# Mutating a nanobody against a DUF6888 protein

The target is a DUF6888 domain-containing protein from Cyanophyceae: MTNSPGYAYVRIEEKAINLTTAQAIKSVEVCQSLSNMLRDIYLFRFDPLTGNIYILASESIEIVINQNGEMKFV

The starting binder, a nanobody numbered sequentially along its chain: EVQLVESGGGLVQPGGSLRLSCAASGYTSSIYVTGWYRQAPGKGREFVAAIDRDGVTAYADSVKGRFTISRDNSKNTVYLQMNSLRAEDTAVYYCAALVYYDDVTKYWGQGTQVTVSS

Every structure and binding effect here is inferred by computation, not observed in an experiment.

## D52N/Y59D

The short version for D52N/Y59D: predicted binding is much worse. In the binder's CDR2, Asp52 forms a salt bridge with target Arg45, and Tyr59 grazes target Tyr42. The mutant neutralizes the first position, makes the second acidic, and has no reliable pose to show which change matters. The starting design remains the running best.

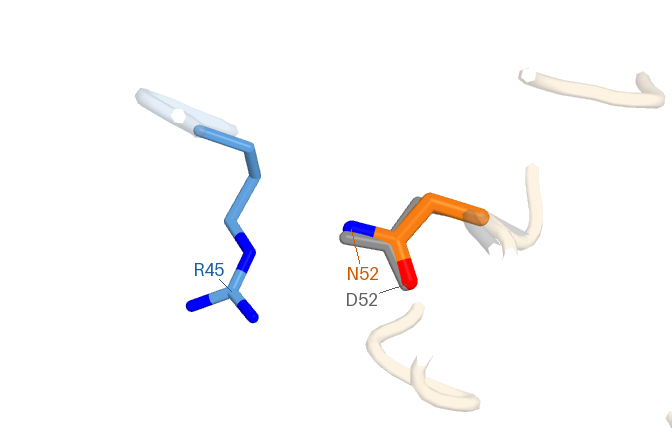
D52N near target Arg45, overlaid on the earlier pose, with the old side chain gray, the new one orange and target residues blue. Dashes in these pictures mark polar contacts in a single prediction; only those that persist from model to model count as bonds in the text.

## Y32P/V56S

The Y32P/V56S mutant is predicted to engage the target less strongly than the running best. The binder's Tyr32, in CDR1, rests against target Thr50, while Val56, in CDR2, leans on target Arg45. Their smaller replacements only brush the target, proline at Asp47 and serine at Arg45. Lost packing may explain the drop, and neither mutation stays.

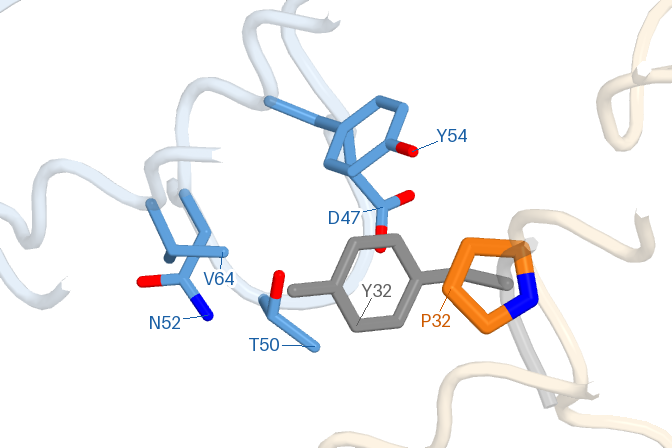
Y32P with target Asp47, Thr50, Asn52 and Tyr54.

## R53G/Y100R

What R53G/Y100R does to predicted binding is weaken it sharply. The binder's Arg53, in CDR2, pairs with target Asp47 and lies against Leu49. Its Tyr100, in CDR3, covers target Thr50 and Asn52. Removing one side chain and trading the other's ring for a flexible cation may strip this patch of support, though the resulting pose is too uncertain to tell. Both are discarded.

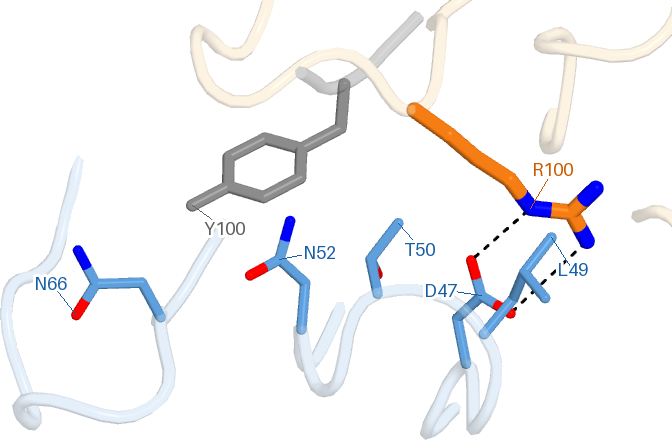
Y100R with target Asp47, Leu49, Thr50 and Asn52.

## D52H/T57S

The short version for D52H/T57S: no real change in predicted binding. The binder's His52 gives up the salt bridge to target Arg45 but packs against both Arg45 and Asp47. Next along CDR2, Ser57 skims target Leu43 just as threonine does. Packing can apparently stand in for the charge pair at position 52, but the running best stays as it is.

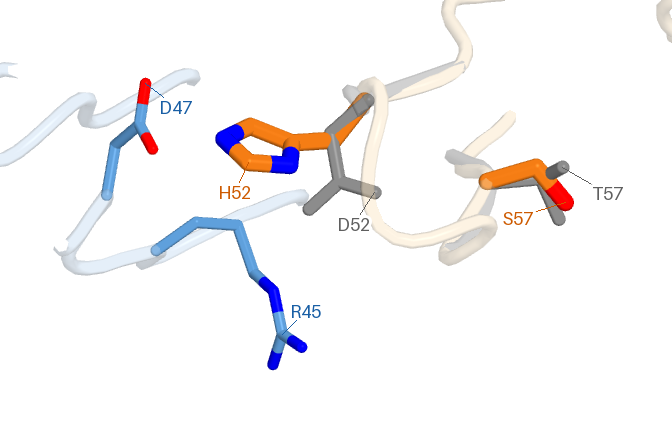
D52H/T57S with target Arg45 and Asp47.

## Y32N/Y101R

The Y32N/Y101R mutant is expected to bind more strongly than the running best, and takes its place. The contacts don't explain why. The binder's Asn32 loses the packing on target Thr50 and only grazes Asp47, while CDR3 position 101 makes no lasting contact before or after. Binder Tyr100 gains a contact with target Asp47, but binder Arg53 lets go of both Asp47 and Leu49.

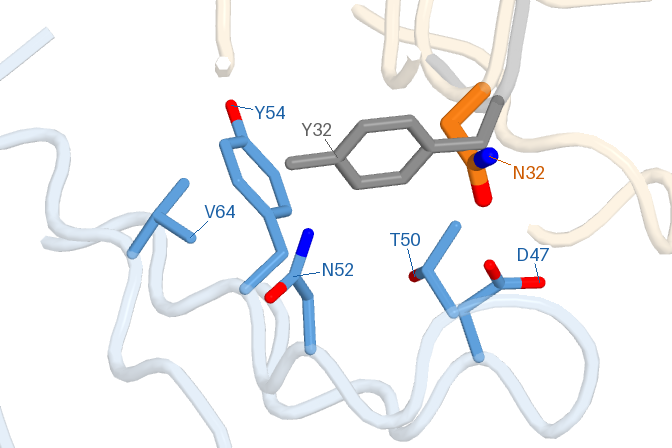
Y32N with target Asp47, Thr50, Asn52 and Tyr54.

## N32Y/Y100F

What N32Y/Y100F does to modelled binding is strengthen it. The binder's restored Tyr32 now packs against target Asp47 and Tyr54. Phe100 keeps tyrosine's contacts with target Asp47, Thr50 and Asn52 and adds Val64, a nonpolar neighbor that plausibly suits a ring without a hydroxyl. Binder Arg53 also recovers its salt bridge. Neither mutation can take sole credit, and both join Arg101 in the running best.

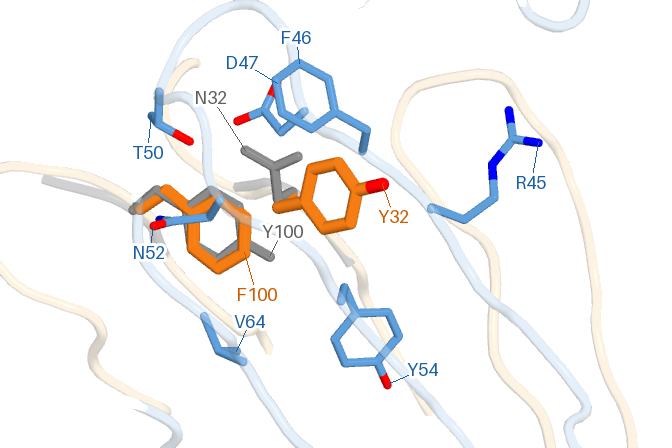
N32Y/Y100F with target Asp47, Thr50, Asn52, Tyr54 and Val64.

## D54S/F100P

The short version for D54S/F100P: binding is expected to be far worse. In CDR2, the binder's Asp54 forms salt bridges with target Lys15 and Arg45, whereas serine offers only a hydrogen bond to Lys15. Pro100 touches just Thr50 of the target patch that phenylalanine covers. Charge pairing and packing shrink together, so either could be responsible, and both mutations are dropped.

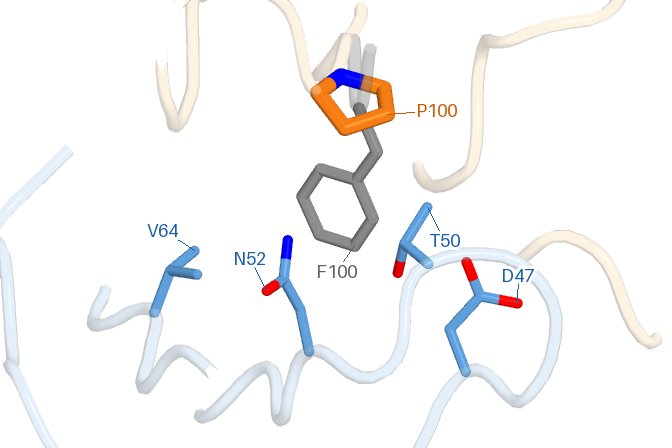
F100P with target Asp47, Thr50, Asn52 and Val64.

## Y32F/A58L

The Y32F/A58L mutant is predicted to bind much less strongly than the running best and is set aside. Phe32 removes only a hydroxyl from the binder ring that meets target Asp47 and Tyr54. Leu58 adds bulk in CDR2, where a small alanine already touches target Leu43. Crowding is a reasonable guess, but no dependable pose emerges to support it.

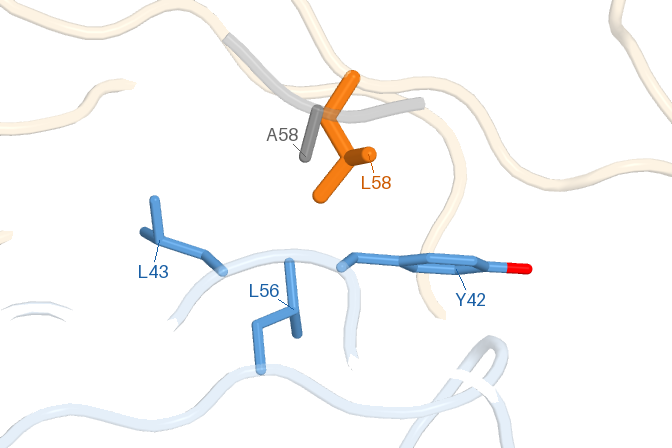
A58L with target Tyr42, Leu43 and Leu56.

## F100L/K106N

What F100L/K106N does to computed binding is weaken it greatly. It removes two CDR3 features, the Phe100 ring and Lys106's salt bridge to target Glu62, and the binder docks differently. Leu100 now meets target Ile61 and Phe73, while Asn106 hydrogen-bonds to target Asn36 and the backbone of Ser33. These contacts seem a poor substitute for the original ones, and the running best is unchanged.

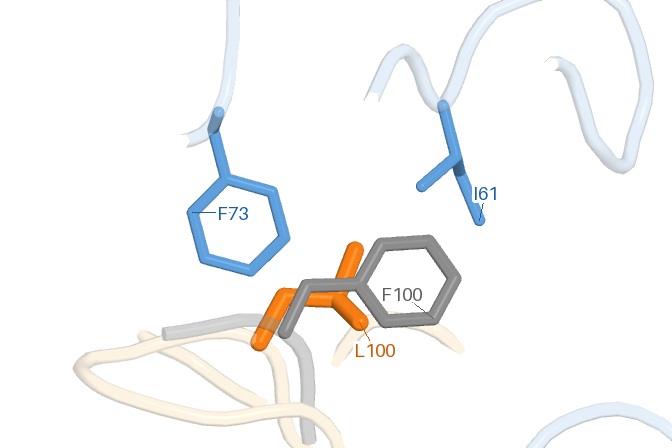
F100L with target Ile61 and Phe73, the old binder overlaid on the new pose.

## Y32D/L98I

The short version for Y32D/L98I: predicted binding is much weaker. Asp32 puts a negative charge where the binder's tyrosine meets target Asp47, which could cause repulsion. In CDR3, Leu98 nestles against target Tyr54 and Val74, and isoleucine, branching closer to the backbone, may fit differently. With no trustworthy pose, both ideas remain speculative. Neither mutation is kept.

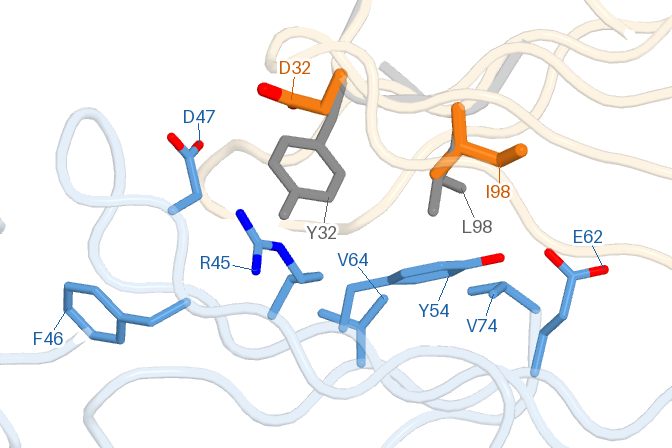
Y32D/L98I overlaid on the earlier pose, with target Asp47, Tyr54 and Val74.

## V56D/F100Y

The V56D/F100Y mutant is expected to engage the target far more weakly than the running best and is not retained. The binder's Val56 lightly touches target Leu43 and Arg45, and Phe100 reaches target Val64. Both positions become more polar, and the pose becomes uncertain. Earlier designs dock with Tyr100, so suspicion leans toward Asp56, whose charge may sit badly beside the leucine.

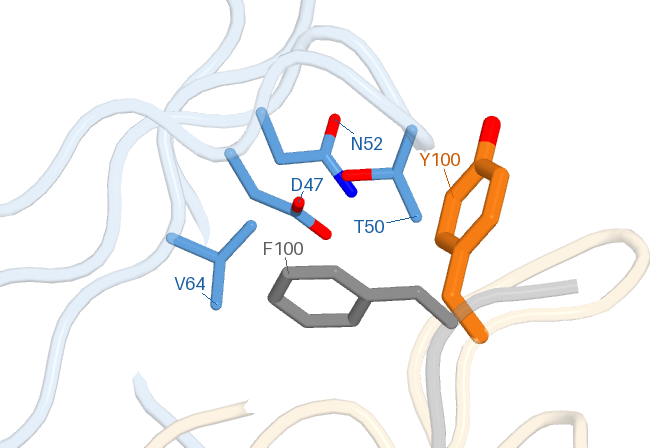
F100Y with target Asp47, Thr50, Asn52 and Val64.

## D103R/K106W

What D103R/K106W does to predicted binding is weaken it severely. The binder's Asp103, in CDR3, has no persistent contact in the running best but pairs with target Lys72 in the starting design, so arginine could bring like charges together. Trp106 cannot reproduce lysine's salt bridge to target Glu62. No convincing pose is found, and the pair is dropped.

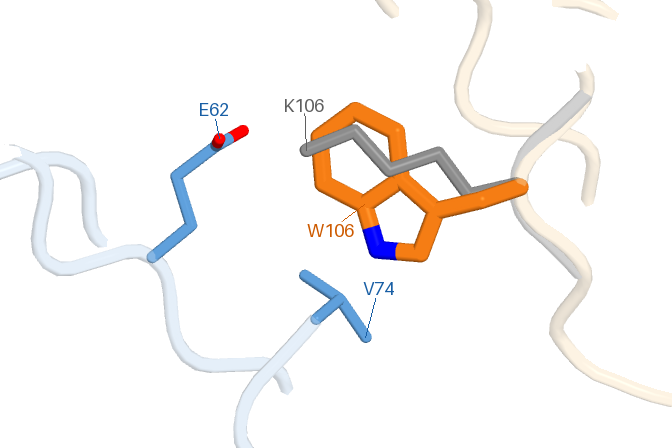
K106W overlaid on the earlier pose, with target Glu62 and Val74.

## V33M/D52V

The short version for V33M/D52V: binding is expected to improve. In CDR1, the binder's Met33 keeps valine's contact with target Tyr54. Val52 surrenders the salt bridge to target Arg45 and packs on that same tyrosine. Binder Val56 settles against target Arg45, while binder Asp54 loses its pairing with Lys15. Nonpolar packing around the tyrosine ring appears to outweigh the lost charge pairs, and both mutations enter the running best.

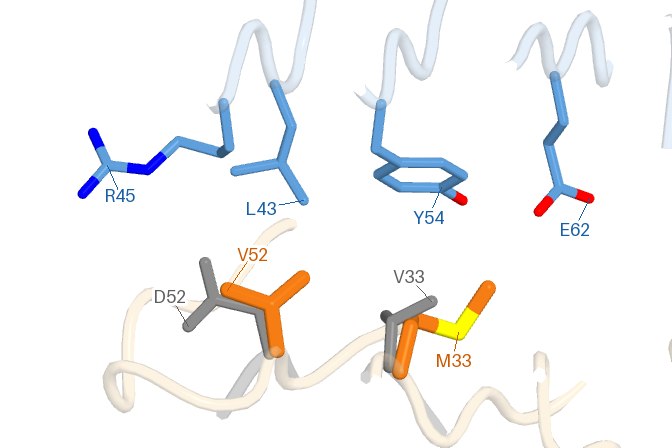
V33M/D52V with target Leu43, Arg45, Tyr54 and Glu62.

## Y32P/R53M

The Y32P/R53M mutant is modelled as binding far less strongly than the running best. The binder's Tyr32 and Arg53 both contact target Asp47, and they reach Tyr54 and Leu49 respectively. Neither proline nor methionine holds any steady contact, and binder Val52 also slips off target Tyr54. Binder Asp54 regains target Lys15, apparently too little to compensate, so the mutant is set aside.

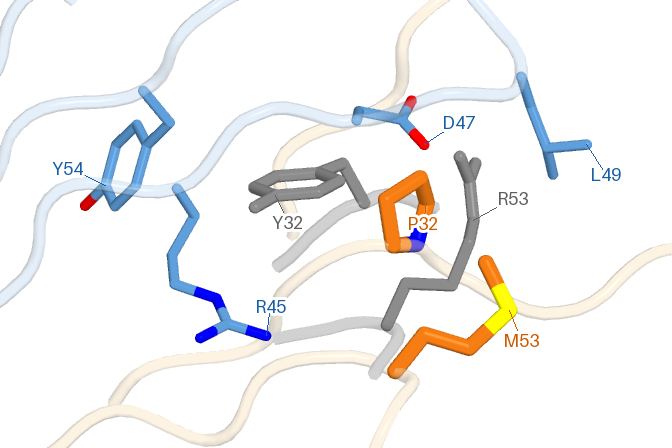
Y32P/R53M with target Arg45, Asp47, Leu49 and Tyr54.

## M33S/V52E

What M33S/V52E does to expected binding is weaken it. The binder's Ser33 no longer reaches target Tyr54, and Glu52 leaves that ring to pack against target Leu43 and form a salt bridge with Arg45. This again suggests that covering the tyrosine is worth more than a charge pair from position 52. Met33 and Val52 stay.

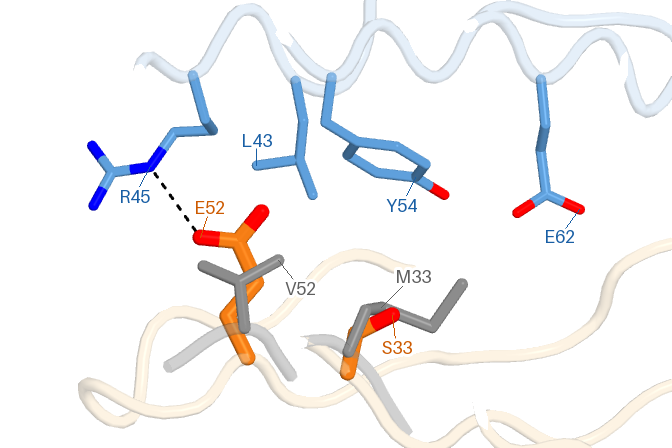
M33S/V52E with target Leu43, Arg45, Tyr54 and Glu62.

## Y32R/R53G

The short version for Y32R/R53G: computed binding is far worse. The binder's Gly53 loses contact with the target, and Arg32 takes over its former role, pairing with target Asp47 and touching Leu49. Target Tyr54, however, loses both position 32 and Val52 as partners. Relocating the salt bridge seems not to make up for that packing, and neither mutation is carried forward.

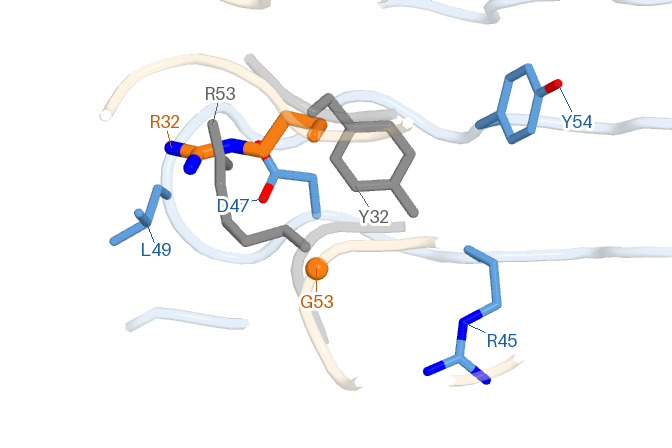
Y32R/R53G with target Arg45, Asp47, Leu49 and Tyr54.

## Y32E/M33R

The Y32E/M33R mutant is predicted to engage the target much less strongly than the running best. The binder's Glu32 hydrogen-bonds to target Thr50 and Asn52, and Arg33 adds a hydrogen bond to target Tyr54 and a salt bridge to Glu62. But Glu32 also sits close to the like-charged target Asp47, which binder Phe100 no longer touches. Repulsion and lost aromatic packing may outweigh the new polar bonds, and both mutations are dropped.

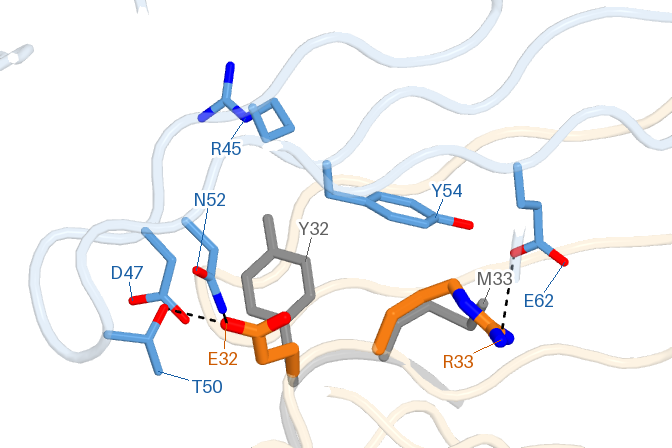
Y32E/M33R with target Asp47, Thr50, Asn52, Tyr54 and Glu62.

## What this target wants from a binder

The best design overall carries V33M/D52V/Y100F/Y101R. It has a confidently modelled interface and is predicted to bind far better than the starting nanobody.

Its sequence is: EVQLVESGGGLVQPGGSLRLSCAASGYTSSIYMTGWYRQAPGKGREFVAAIVRDGVTAYADSVKGRFTISRDNSKNTVYLQMNSLRAEDTAVYYCAALVFRDDVTKYWGQGTQVTVSS

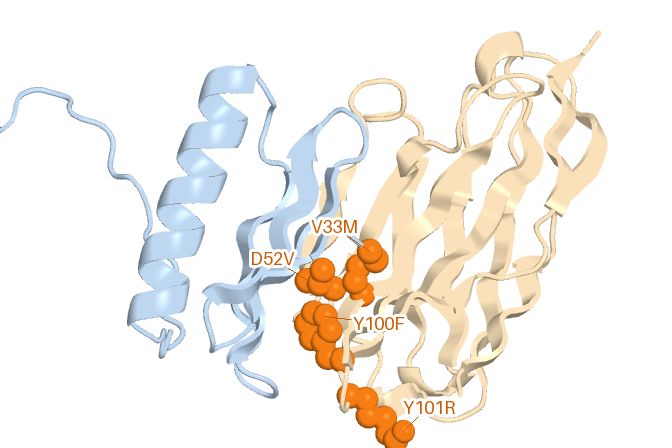
The final complex, with the target pale blue, the binder pale orange and side chains that differ from the start as orange spheres.

The predictions favor aromatic and nonpolar side chains around target Tyr54, supplied by the binder's Tyr32, Met33, Val52 and Leu98. They also favor a ring at binder position 100, with phenylalanine spanning target Asp47, Thr50, Asn52 and Val64. Binder Val56 and Ala58 lie against target Leu43, where modest, uncharged side chains look safest.

Complementary charges surround this packing: binder Arg53 pairs with target Asp47, Asp54 with Arg45, Asp103 with Lys72, and Lys106 with Glu62. The binder's framework, unaltered in the best design, contributes too. Its Tyr37 hydrogen-bonds to target Glu62, and its Phe47 rests on target Tyr42, Leu56 and Ser60.

The predictions disfavor an acid at binder position 32, losing the ring at 100, replacing Arg53 or Lys106, and trading packing on target Tyr54 for a salt bridge. Because mutations come in pairs throughout, each of these single-position preferences is an inference.